Mutating a minibinder against a Rothia DUF6457 domain-containing protein

Target, the DUF6457 domain-containing protein from Rothia: MTEKSPHDLELARQFLAQLADRLNLDPALIGQTMPHLLSMTKHVAHGVVRPAAPLAAFLVGYAAGQAPGQDADEQVEGVRAALEQVEILIDEYKERADG

Starting minibinder, 94 residues: DDDDIEYDIVDLAFFLLGFVFARNIGNGGSGDDDDRRRKMAEFPAYFAAAFDLWLELDDDDDDDDEDSKKRKKEKAKKILELAIKALEILLEMM

This is the structural model for those sequences.
Amino acid sequence: MTEKSPHDLELARQFLAQLADRLNLDPALIGQTMPHLLSMTKHVAHGVVRPAAPLAAFLVGYAAGQAPGQDADEQVEGVRAALEQVEILIDEYKERADG
Amino acid sequence: DDDDIEYDIVDLAFFLLGFVFARNIGNGGSGDDDDRRRKMAEFPAYFAAAFDLWLELDDDDDDDDEDSKKRKKEKAKKILELAIKALEILLEMM
Repeated sequence: MTEKSPHDLELARQFLAQLADRLNLDPALIGQTMPHLLSMTKHVAHGVVRPAAPLAAFLVGYAAGQAPGQDADEQVEGVRAALEQVEILIDEYKERADG
Repeated sequence: DDDDIEYDIVDLAFFLLGFVFARNIGNGGSGDDDDRRRKMAEFPAYFAAAFDLWLELDDDDDDDDEDSKKRKKEKAKKILELAIKALEILLEMM
């Protein structure tokens, strides 16, 4: 019934963790930011327009990647700061749609 | 919904593309040569192809049968393959 079995999700997480390792990224970056990123992309898809979700994800990554911090905790905080800005913009879009 | 894991995986791939792209530009690499610039020029094409496939994935979401679910998973895998190629280009610039 559910196509999103725990096996599929775990395989996807393992793949992305291995990819992050090959790219010299701390795997903790993905693990600690993934729930917040996925919450943001759903809010963008529903609050703005669905194609904006992957583009917002790209821009959040770009903004966080510009940060000077090298350790994973600083990178996670950079992602959270960028996600906060996205949520603010989503709220502005929802007010225009209601207005 | 929460059951669209393919969208979640692809969104995370786009996040990684942005993160690695910014790190490569911010670090600039040790050499400033034409090969690096040519490889960087390929990144937008792979990004655009991945996004075009994402749009096709989104269009298929209107159909709930088992064949549509299989096509969605196949398209998500192709999107990831293109994202990996874009990231490999960025890695060669490091």

The site was largely helical, with a hydrophobic surface that included target L37, L38, P54 and F58 and charged residues such as K4 and R50 nearby. The binder's first helix lay along this surface, its second met the target from R50 to F58, and its third reached target F15, L19 and L23. All structures and binding outcomes here came from computation, not from experiment.

1. Carrying E6V and L17R, the candidate was predicted to bind far more weakly than the starting design. Binder position 6 made no consistent contact in either form. R17 still lay against target F58, suggesting a cost for placing a charge beside that ring, though the two mutations were not separated. Both were discarded.

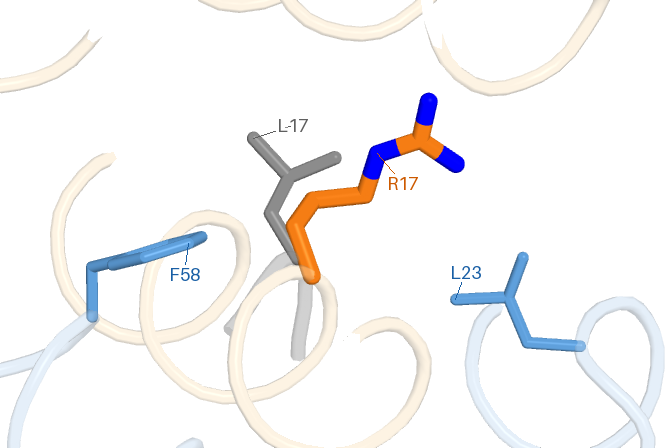
L17R near target L23 and F58, with the old side chain gray, the new one orange and target residues blue. Here and below, any dashes link polar atoms that lie close in one sampled model; some don't hold up in repeat predictions, and the text doesn't count them.

2. Following D4Q, predicted affinity stayed about level with that of the starting design. This binder loop residue exchanged a salt bridge to target K4 for a hydrogen bond to target R50, plausibly an even trade. The mutation was not kept.

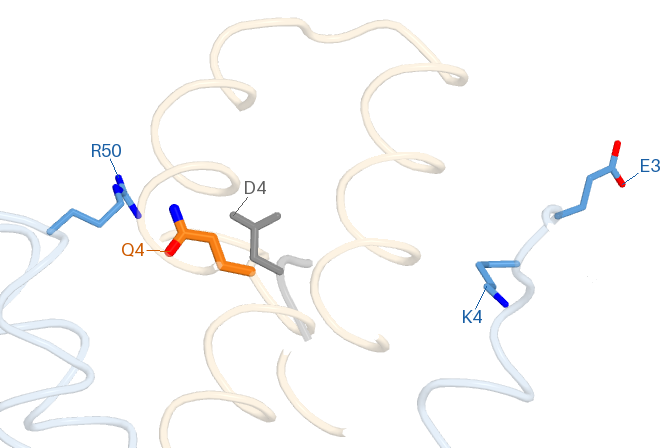
D4Q with target E3, K4 and R50.

3. The computed verdict on D1E with G18D was greatly reduced binding, and the candidate could not be placed reliably on the target. Binder D1 had made no lasting contact, whereas G18 had grazed target F58, G61 and Y62. Glycine lets helices approach closely, so a charged side chain there may not have fitted. Neither mutation was retained.

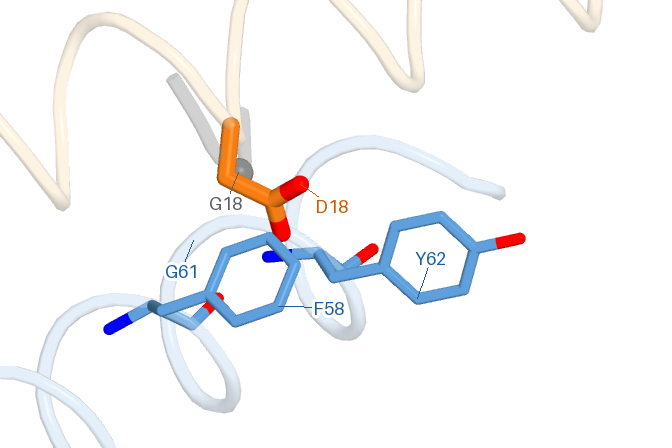
G18D with target F58, G61 and Y62.

4. With D2E and K73R, the candidate was predicted to bind much like the starting design, which remained the best so far. Binder position 2 lost a glancing contact with target K42, and position 73 lost its salt bridge to target D8. That bridge appeared dispensable, although new packing between binder L91 and target L19 may have compensated.

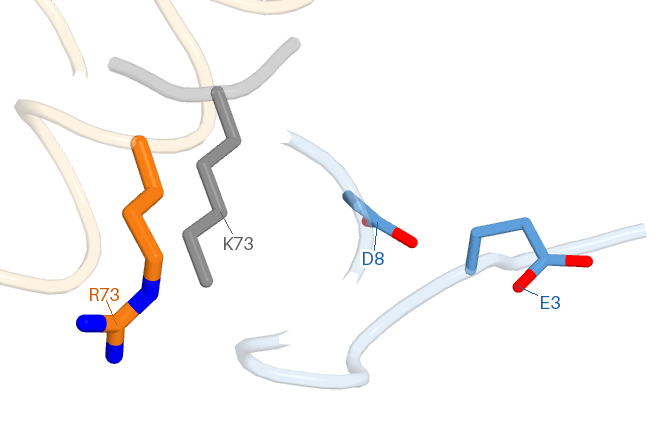
K73R with target E3 and D8.

5. Modelled affinity increased following W54Y, and this candidate became the best design so far. On the second helix, tyrosine preserved tryptophan's packing against target R50, P51 and P54 and added a hydrogen bond to the R50 backbone. A smaller ring bearing a hydroxyl seemed to suit this partly polar patch, even though binder D58 lost its salt bridge to R50.

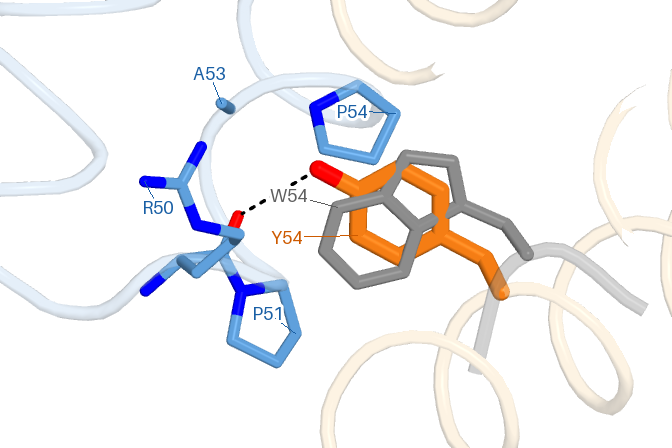
W54Y with target R50, P51, A53 and P54.

6. For L17F, the prediction was reduced binding relative to the W54Y design, so leucine stayed. Both side chains rested on target F58, and binder F43 now joined in. The contacts did not explain the decline, though a rigid ring may have fitted less well than leucine.

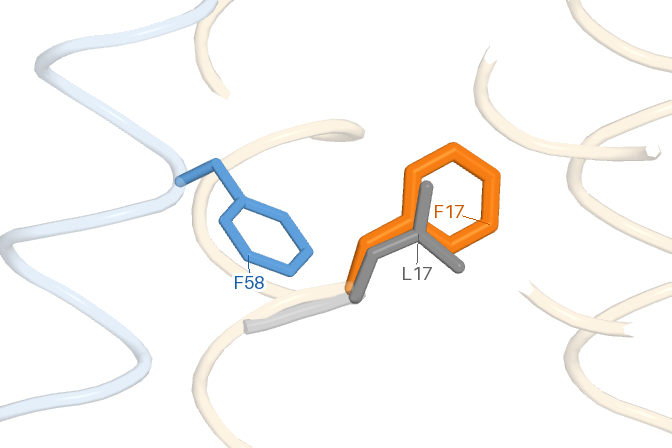
L17F beside target F58.

7. Bearing L17A and F19V, the candidate was expected to be a weaker binder than the best design so far, and was set aside. Binder A17 still reached target F58. At binder position 19, valine kept target L25 and G61 but lost L29, A64, G65 and Q75. Reduced hydrophobic coverage was a likely cause, to which either mutation could have contributed.

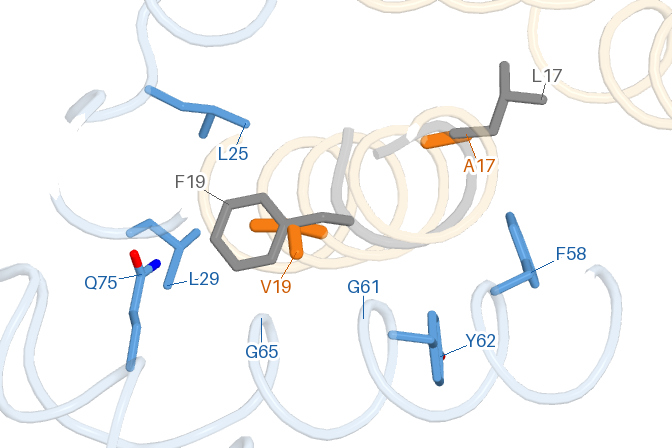
F19V and L17A with target L25, L29, F58, G61, Y62, G65 and Q75.

8. After D2T, predicted affinity rose above that of the best design so far, and the mutation was carried forward with W54Y. In the W54Y model, binder D2 had touched target K42, hydrogen-bonded to H46 and formed a salt bridge with R50. Threonine merely brushed K42, so the contacts offered no clear reason for the gain.

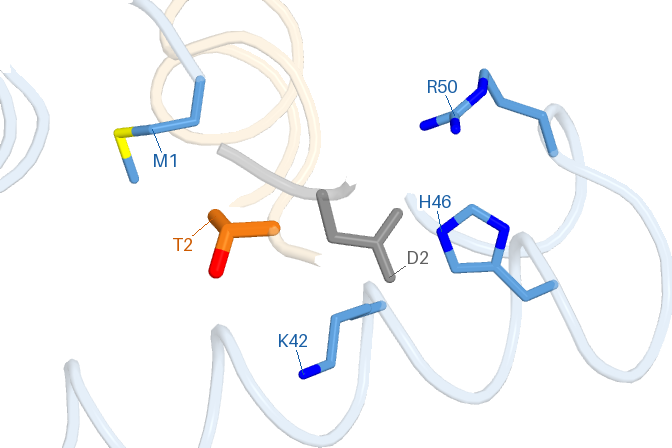
D2T with target M1, K42, H46 and R50.

9. The verdict on L17A alone was a large drop in predicted binding, and it was rejected. Alanine still contacted target F58, but a methyl group covers much less of a ring than leucine does. Together with L17F, this suggested that size and shape mattered at binder position 17 even when the contact partner stayed the same.

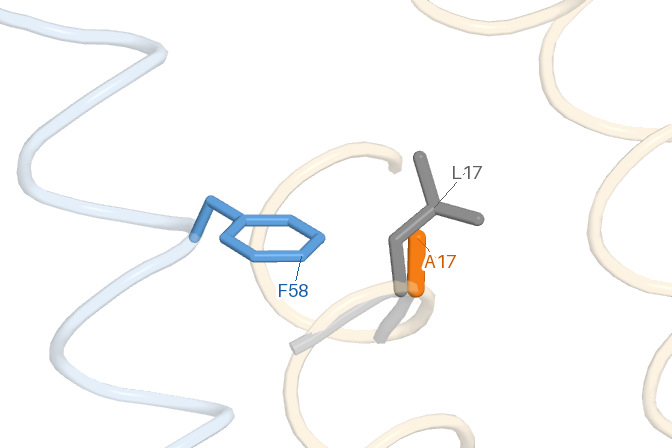
L17A beside target F58.

10. Carrying T2D and I9L, the candidate was modelled as weaker than the best design so far. The restored aspartate had no stable target contact, while binder position 9 shifted its packing from target A12 to target L9. Undoing D2T may have contributed, but this pairing could not apportion the loss. Neither change was kept.

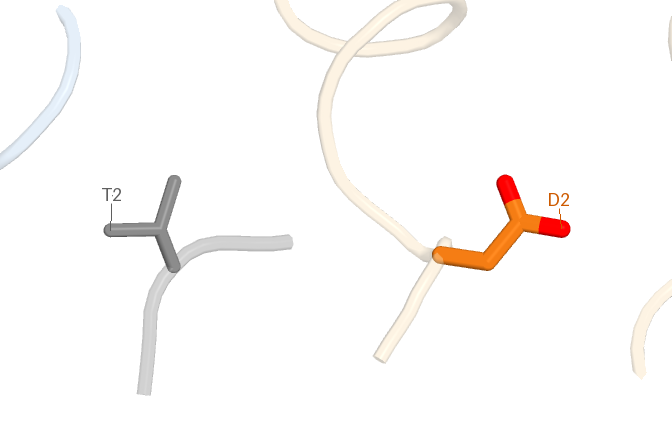
T2D, with the old binder laid onto the new pose and no target residue near enough to draw.

11. Computed affinity decreased following I9L on its own, so isoleucine remained. This time leucine met target A12, just as isoleucine had. The two side chains are equal in size but branch differently, which pointed to a preference for isoleucine's shape.

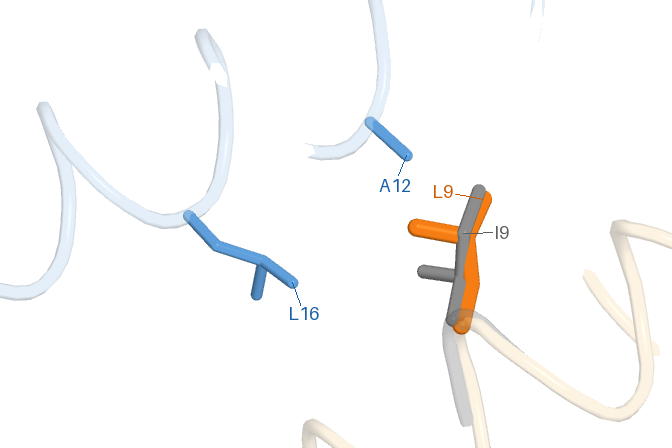
I9L with target A12 and L16.

12. The prediction for D11N with L87M was improved binding, and both joined the best design so far. Binder N11 kept target T41 and P54 and added A53, while M87 packed against target L23 as leucine had. Target R50 also gained hydrogen bonds from binder Y7 and Y54 and a salt bridge from binder D58. A neutral amide may have suited the uncharged patch better than aspartate, but neither mutation was tested alone.

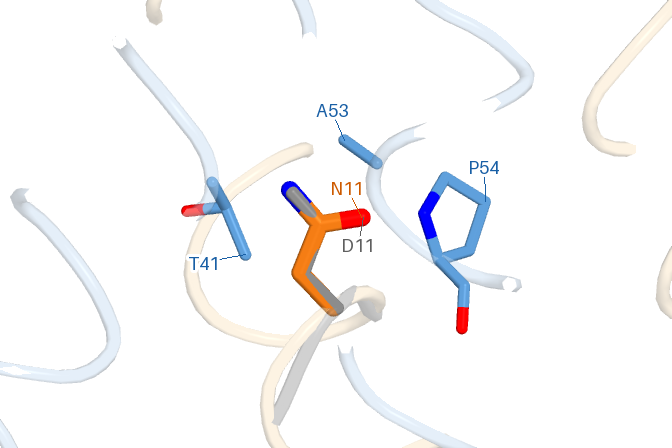
D11N with target T41, A53 and P54.

13. With F14Y and F19N, the candidate was predicted to be far weaker than the best design so far, and was dropped. Binder Y14 retained target P54 and added F58. Binder N19 hydrogen-bonded to the backbone of target G61 but gave up L25, L29, A64, G65 and Q75. The polar bond probably could not replace the ring's broad packing, although F14Y may also have carried a cost.

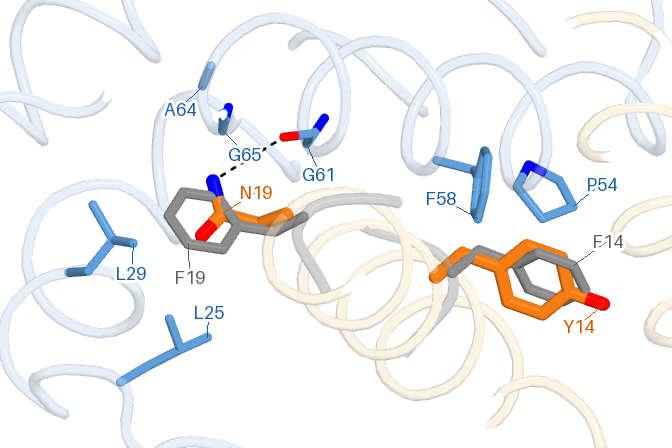
F19N and F14Y with target L25, L29, P54, F58, G61, A64 and G65.

14. Expected affinity was maintained following G26N, and the best design so far stood. Glycine had only skimmed target Y62, and asparagine made similarly light contact with Y62 and Q66. This binder position seemed too peripheral for the change to matter.

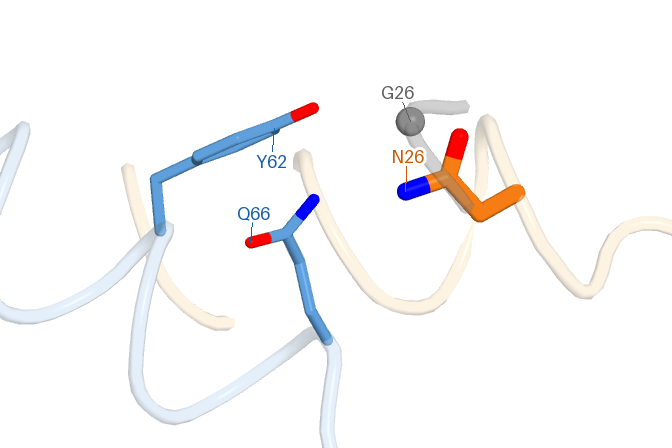
G26N with target Y62 and Q66, the old binder laid onto the new pose.

15. The modelled verdict on D8L with F21W was reduced binding, and neither was adopted. Binder position 8 kept target L38 but lost its salt bridge to target K4. At binder position 21, tryptophan kept target Y62 but lost F58. Either loss could have accounted for the result.

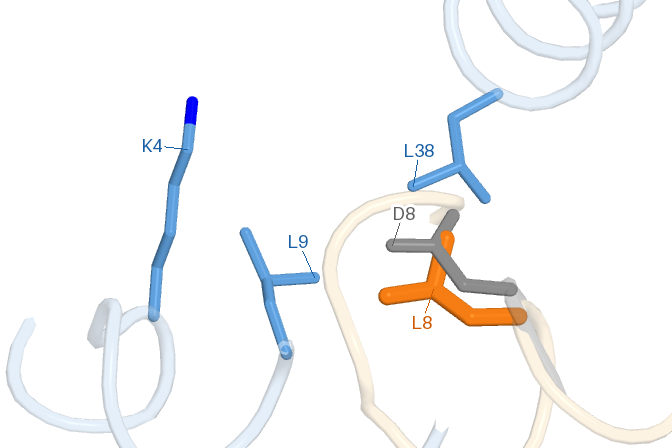
D8L with target K4, L9 and L38.

16. Carrying L17Y, the candidate was predicted to bind more weakly than the best design so far, and leucine was retained. Tyrosine still lay against target F58. As with phenylalanine, an aromatic ring appeared to fit this position less well.

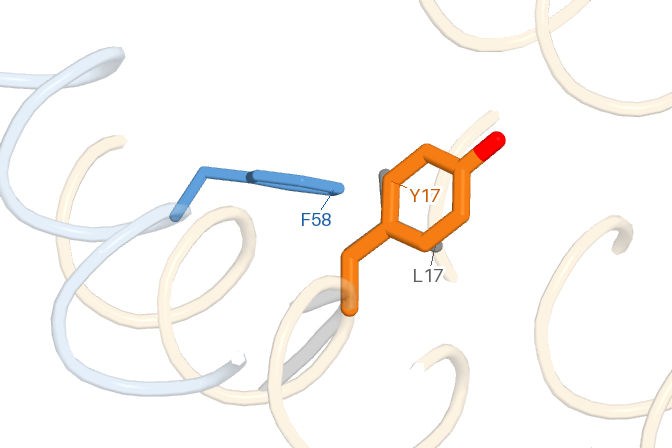
L17Y beside target F58.

The overall best design combined D2T, D11N, W54Y and L87M. It had a confidently modelled interface and was predicted to bind far better than the starting design.

Final sequence: DTDDIEYDIVNLAFFLLGFVFARNIGNGGSGDDDDRRRKMAEFPAYFAAAFDLYLELDDDDDDDDEDSKKRKKEKAKKILELAIKAMEILLEMM

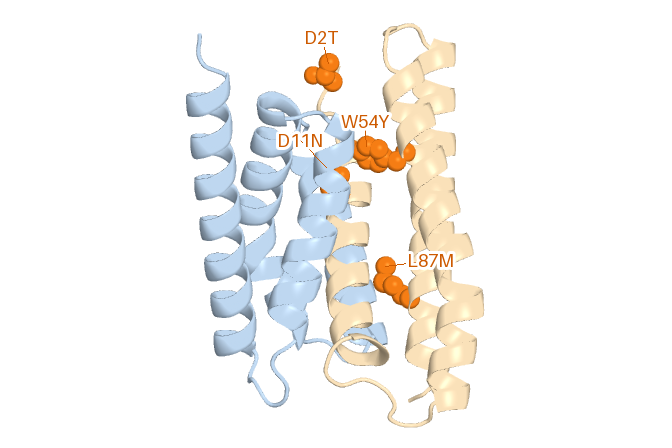
The final complex, with the target pale blue, the binder pale orange and the side chains changed by D2T, D11N, W54Y and L87M as orange spheres.

For this target, the predictions favored a hydrophobic face on the binder's first helix. Binder L12 and F15 packed broadly, though neither was varied. They were joined by isoleucine at 9 against target A12, leucine at 17 against target F58, and phenylalanine at 19 across target L25, L29 and the helix around G61. Elsewhere on the binder, the predictions favored tyrosine at 54 beside target R50, threonine at 2, and asparagine at 11 together with methionine at 87.

They disfavored alanine or an aromatic ring at binder position 17 and leucine at 9. Less certainly, because the evidence came from paired mutations, they argued against a charge at 17 or in place of G18, a smaller or polar residue at 19, and replacing binder D8 and F21 together.